The target is a DUF222 domain-containing protein from Acrocarpospora pleiomorpha.

Target sequence: MRARGPSPAEVDPHWLPEPAVGHPVLREDALAEIVANPTPAMLPKIAITAALIVAEATGLPDVRPLLADRQEEARAQFEALAAEMLQLAGMGQVEGVASLESNATALHNRGRAALAVVAALADDPLQGARLAVVRAKQVRGLDPDTRLRLQVLGECTRFISSRG

Starting minibinder sequence: MSVKKIRKYVEKKVKKAPGILKEELEKALALLSFIDNPNLAVKIVELIFIRAIRKAKKVSPKELKIIEKNFKEFLKWVKEEEKKDKQ

Predicted structure:
Amino acid sequence: MRARGPSPAEVDPHWLPEPAVGHPVLREDALAEIVANPTPAMLPKIAITAALIVAEATGLPDVRPLLADRQEEARAQFEALAAEMLQLAGMGQVEGVASLESNATALHNRGRAALAVVAALADDPLQGARLAVVRAKQVRGLDPDTRLRLQVLGECTRFISSRG
Amino acid sequence: MSVKKIRKYVEKKVKKAPGILKEELEKALALLSFIDNPNLAVKIVELIFIRAIRKAKKVSPKELKIIEKNFKEFLKWVKEEEKKDKQ
């Protein structure tokens, strides 16, 4: 078995999703760094990047201090808040009132983004990256470039996992 | 109306709230620290009151009356604040 994988930036890497080949998102700082060196050391950055993408898209307050501090108590509190957001969103959707539908979707999306942040705080980098990407993809109404960013992160995680 | 004003309203209610309502409003306060949209903030507090009503129906007619009174007061306050914003 080969000891190294190909450099994604130098060759046509088989793990890149077709729509990402030549796409400007690959030149964004975080994605460029990850794609250029898709190794297990990048798994925490993949998780954090996925979480930040959807936290920003959903309007969560700045979660970078939480991700940097990584205190277990803060993680547990944030996880509980995410669960509350999703429970209340479900109540709003069941009530079925048209004026509440857009607010229930907004609350649902914040809950999913918050769970992606919780995943990025995981001790296991591979599980953290896998789960952060999966949870980020559960946010509804993401624009195509955002969906592509998450797809790249997911495929990179799969590539890293298959090598090791 | 701002999320900060909504949060202050809920903080005042928590101080005086009994039992179930207090627990639920405390959860609302925690959620509001992660919300920057006033319309969403109002809906969160509405949903919190609805959940508190559901819980109180199961265990305490006395608390239910208190929660329903506080819910009516909240809805009235929201309408008054929305009138001020249209000026």

Every structure and binding outcome here was predicted by computation, and none was measured.

K43S was predicted to strengthen binding to the target greatly. In the binder's third helix, K43 had rested against target L100 and N103. Serine kept the N103 contact and added a hydrogen bond to it, while binder E46 and L47 picked up L100. Trimming the long lysine probably let the helix settle more snugly. This mutant became the parent sequence.

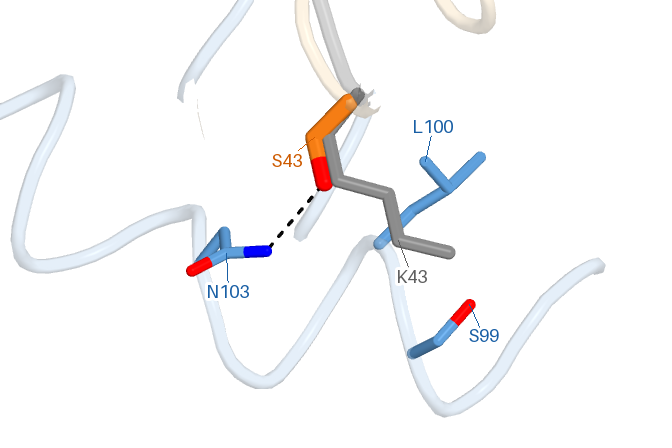
K43S beside target L100 and N103, with the old side chain in gray, the new one in orange and target residues in blue. These views use one predicted model apiece and draw its polar contacts as dashes; only those that persist from model to model count as bonds in the text.

The D36E/N37E mutant's predicted engagement with the target intensified. The salt bridge to target R110 moved along the binder's loop, from position 36 to 37. Binder F34 gained a backbone hydrogen bond to R110, and binder N39 a hydrogen bond to target N103, although binder L40 lost its R110 contact. An acid at 37 may have been better placed, but neither swap was tested alone. Both were carried forward.

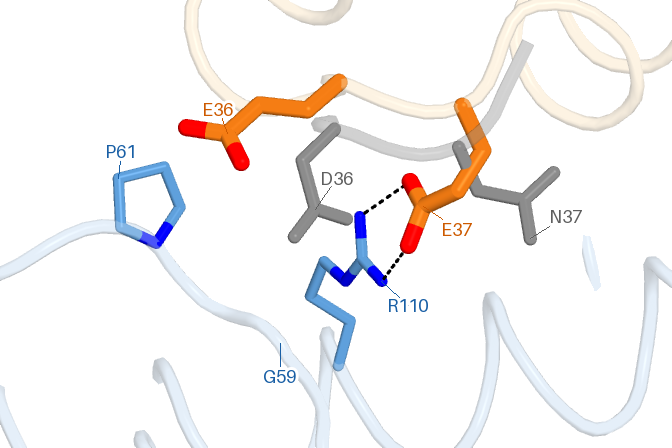
D36E/N37E near target P61 and R110.

The L40K mutant showed reduced binding in the prediction. Early in the binder's third helix, lysine touched target N103, as leucine had, and also reached target A106. That extra contact may not have repaid the cost of replacing a hydrophobic side chain with a positive one near target R110. The parent sequence kept L40.

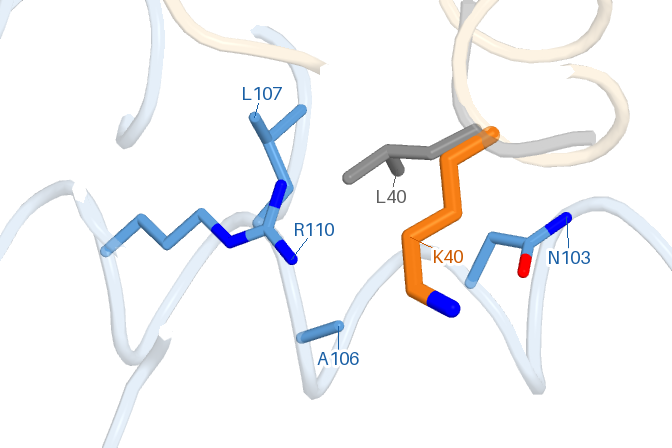
L40K with target N103, A106, L107 and R110.

F34I/E36D left predicted binding about the same. In the binder's second helix, F34 had nestled among target L60, P61, F78 and L81, whereas isoleucine touched P61, L81 and M85 and lacked the backbone bond to target R110. In the loop, D36 formed a salt bridge to R110. Binder L40 gained contacts and binder N39 lost a hydrogen bond, so gains and losses may have cancelled. Neither swap was kept.

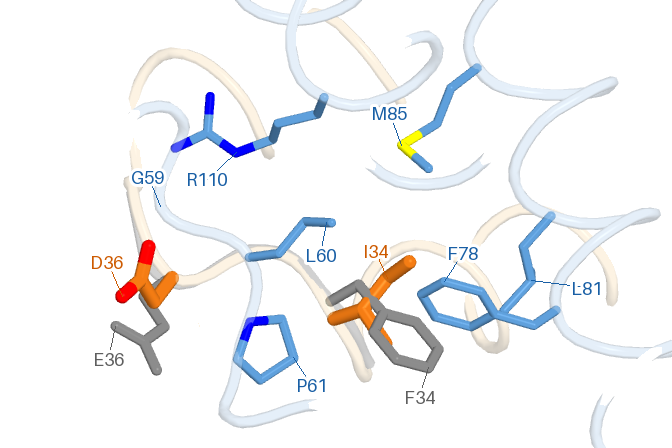
F34I/E36D among target P61, F78, L81, M85 and R110.

The E36I mutant's modelled engagement remained roughly steady. Binder E36 had only grazed target P61 and R110, and isoleucine merely brushed R110. With binder E37 supplying the salt bridge, the loop apparently had little need for a charge at 36. The parent sequence stayed as it was.

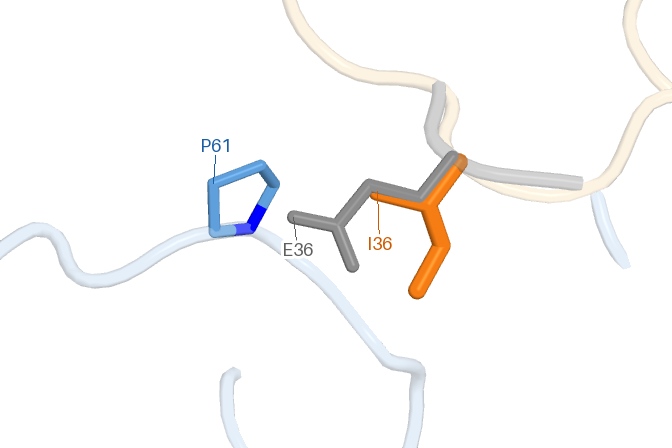
E36I next to target P61.

The E36M mutant showed essentially unchanged predicted binding. Flexible methionine, like branched isoleucine, made only glancing contact with target R110, suggesting that this loop position offered little surface for a hydrophobic side chain to bury. The swap was not adopted.

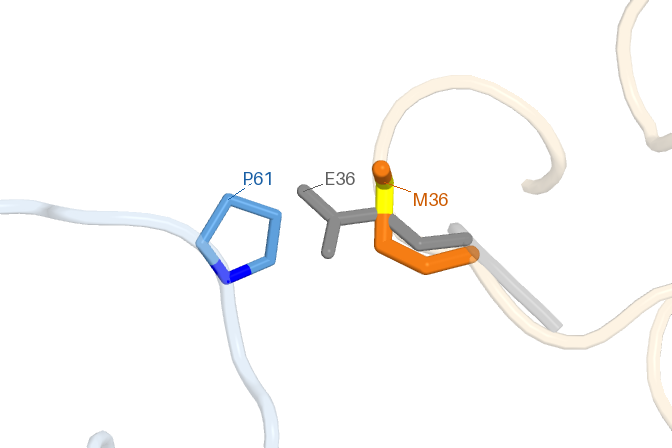
E36M next to target P61.

L40R weakened computed binding. Like lysine, arginine kept the contact with target N103 and added target A106, but its charge sat close to target R110, and binder F34 lost its backbone bond to that residue. Both basic swaps at 40 had now fared worse than leucine, consistent with repulsion from R110. Leucine stayed.

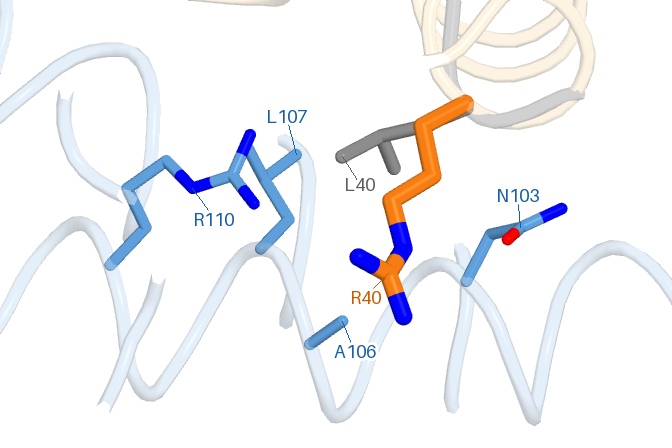
L40R with target N103, A106 and R110.

The L47Y mutant's engagement was predicted to fade. From the middle of the binder's third helix, L47 had lain against target L88, M91, G92 and L100. Tyrosine retained L88 and G92, reached target L107 and hydrogen-bonded to the backbone of L100, but gave up packing with M91 and L100. This largely hydrophobic patch seemed to suit leucine better than a bulky ring with a polar tip, and the swap was dropped.

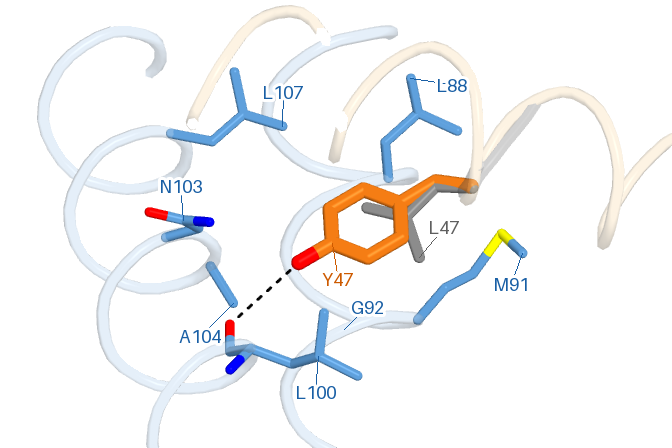
L47Y among target L88, M91, G92, L100 and L107.

The I48F/R51Y mutant showed sharply reduced predicted binding. In the binder's third helix, I48 had touched target L88, while R51 had made a salt bridge with target E84, hydrogen-bonded to target Q87 and leaned on target M91. The mutant could not be placed reliably on the target, so there were no new contacts to interpret. Crowding by the rings or loss of arginine's polar bonds could have been responsible. Both swaps were discarded.

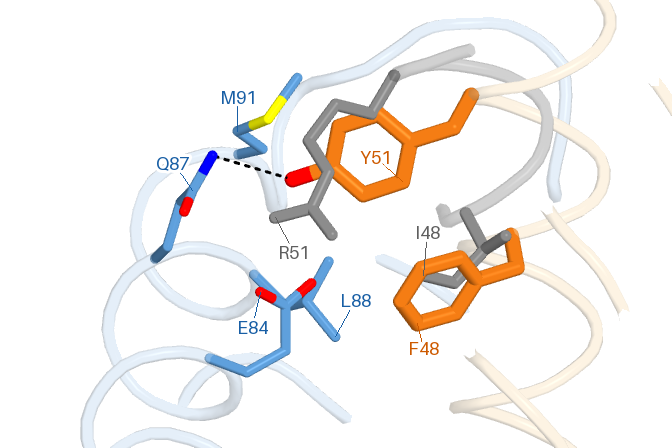
I48F/R51Y with target E84, Q87, L88 and M91.

L40R/E46I weakened binding in the model. Arginine again brought its charge near target R110, and binder F34 and N39 lost backbone hydrogen bonds to the target. Further along the third helix, I46 touched target L100 as glutamate had, but binder L47 lost its own L100 contact. Since L40R alone had been a setback, the effect of E46I remained unclear. The parent sequence was unchanged.

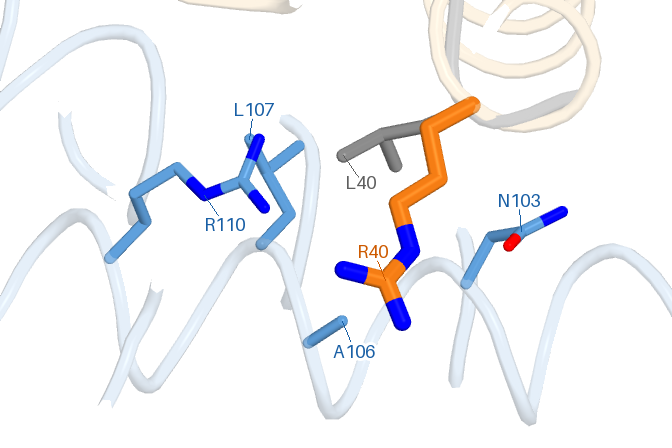
The L40R swap of L40R/E46I, near target N103, A106 and R110.

The F34N/R51L mutant's predicted engagement fell steeply. Asparagine at binder position 34 still reached target P61 and L81, but lost L60, F78 and the backbone bond to R110. Leucine at 51 kept target M91 but could not reproduce arginine's bonds to E84 and Q87. Stripping hydrophobic packing from one site and polar bonds from another plausibly compounded the damage. Neither swap was retained.

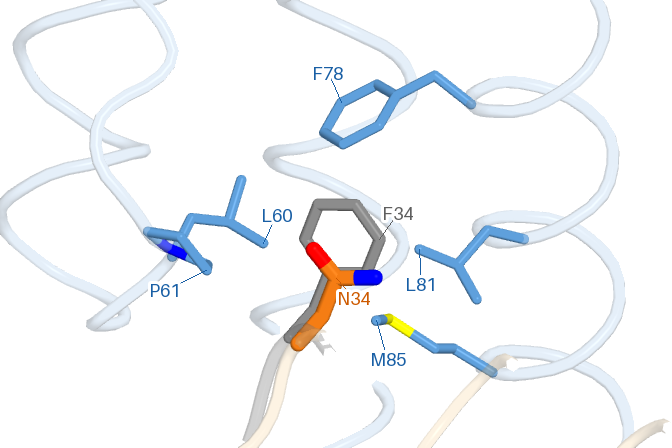
The F34N swap of F34N/R51L, among target L60, P61, F78 and L81.

The L31M/R51T mutant showed much weaker computed binding. In the binder's second helix, methionine preserved leucine's contacts with target L81, E84 and M85 and added L88. The short threonine at 51, however, only skimmed target L88 and M91, with no bond to E84 or Q87. The contacts pointed to the missing arginine as the likelier cause, though the swaps were not separated. Both were set aside.

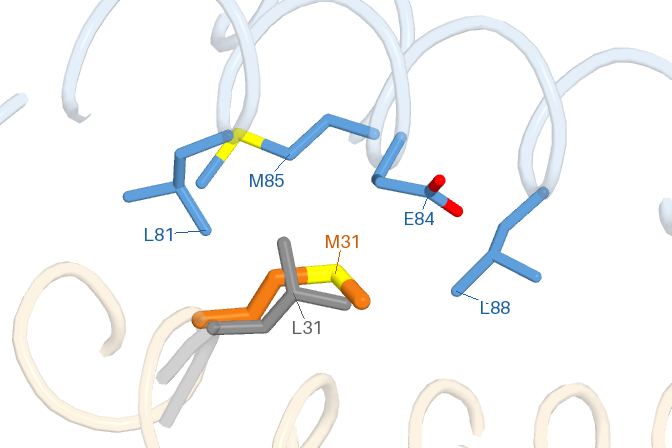
The L31M swap of L31M/R51T, beside target L81, E84, M85 and L88.

F34R/E37P was predicted to weaken binding. Arginine at binder position 34 kept target F78 and hydrogen-bonded to the backbone of target P61, but covered less of the hydrophobic patch than phenylalanine had. In the loop, proline rested against target R110 with no charge to continue the salt bridge. Either loss could have mattered, and the parent sequence stood.

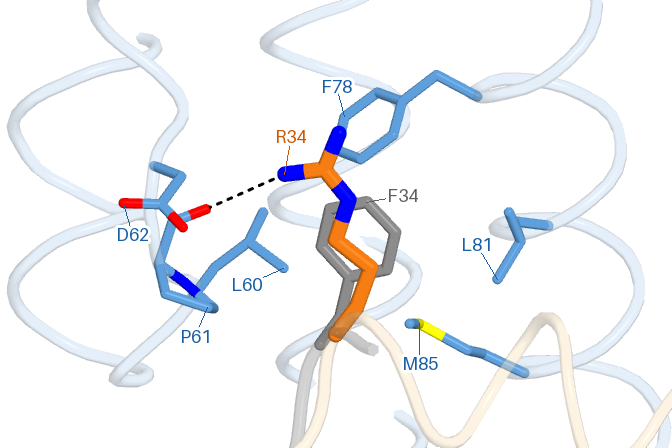
The F34R swap of F34R/E37P, near target P61, F78 and L81.

The F34R/L47K mutant's modelled engagement faded. Here binder R34 touched target F78 and L81 but not L60 or P61. Binder K47 kept target L88 and M91, bonded to the L88 backbone and reached L107, while losing G92 and L100. Binder N39 also lost its hydrogen bonds to target N103. Each swap put a charge on a greasy surface, probably at a cost in shedding water. Neither was carried forward.

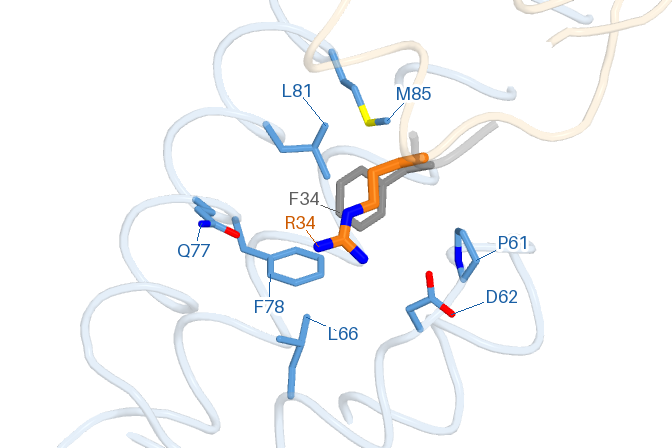
The F34R swap of F34R/L47K, near target P61, F78 and L81.

The L47T/R51M mutant showed greatly reduced binding in the prediction. The smaller threonine still touched target L88, M91 and L100 but not G92, and binder I50 lost contact with M91. Methionine at 51 retained only M91, which suggested that a long side chain could not stand in for arginine's polar bonds, though threonine may have shared the blame. The parent sequence kept L47 and R51.

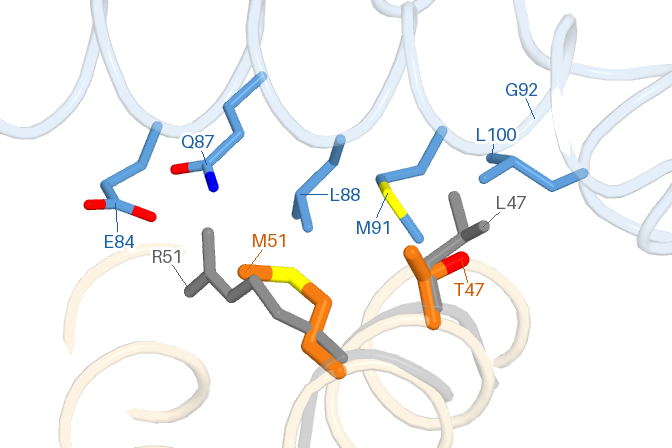
L47T/R51M with target E84, Q87, L88, M91, G92 and L100.

A30F/I44V strengthened predicted binding. In the binder's second helix, A30 had scarcely reached target L81, whereas phenylalanine spread across target Q77, A80 and L81. In the third helix, valine kept isoleucine's contact with target L107. Binder I35 gained target M85, and binder L40 gained target L107 and R110, while binder L31 lost L81 and binder N39 lost a hydrogen bond to target N103. The surface newly covered by the ring offered a plausible explanation, but neither swap was tried alone. Both were kept.

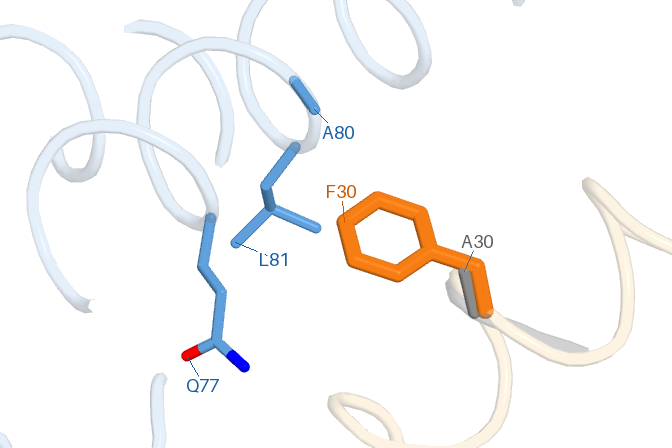
The A30F swap of A30F/I44V, against target Q77, A80 and L81.

That mutant was the best design overall, carrying A30F/D36E/N37E/K43S/I44V. It was predicted to bind far better than the starting design, with a confidently modelled interface.

Final sequence: MSVKKIRKYVEKKVKKAPGILKEELEKALFLLSFIEEPNLAVSVVELIFIRAIRKAKKVSPKELKIIEKNFKEFLKWVKEEEKKDKQ

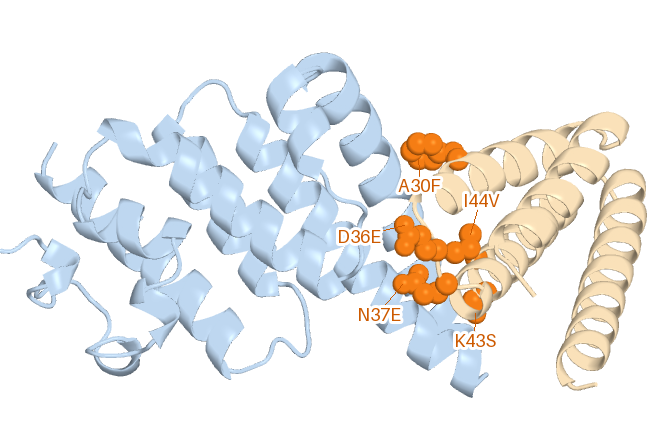
The final complex, with the target in pale blue, the binder in pale orange and side chains that differ from the start as orange spheres.

Taken together, the predictions favored a binder that covered this target's hydrophobic surface and paired with the charges around it. On the binder's second helix, that meant aromatic F30 and F34 around target L81, with F34 also reaching P61 and F78, and binder L31 against target M85. On the third helix, it meant aliphatic L40 and V44 against target L107, and L47 and I48 against target L88. Small, polar serine at binder position 43, facing target N103, gave the clearest gain from a single swap.

The favored design paired binder E37 with target R110, binder K27 and R51 with target E84, and binder R54 with target E95. R51 looked especially worth preserving, since every mutant lacking it fared far worse, although each also carried a second swap. Binder position 36 was tolerant once E37 was present. The predictions disfavored a positive charge at binder position 40, tyrosine at 47 and, in combination with other swaps, polar or charged side chains at 34 or 47, even when they offered a new hydrogen bond.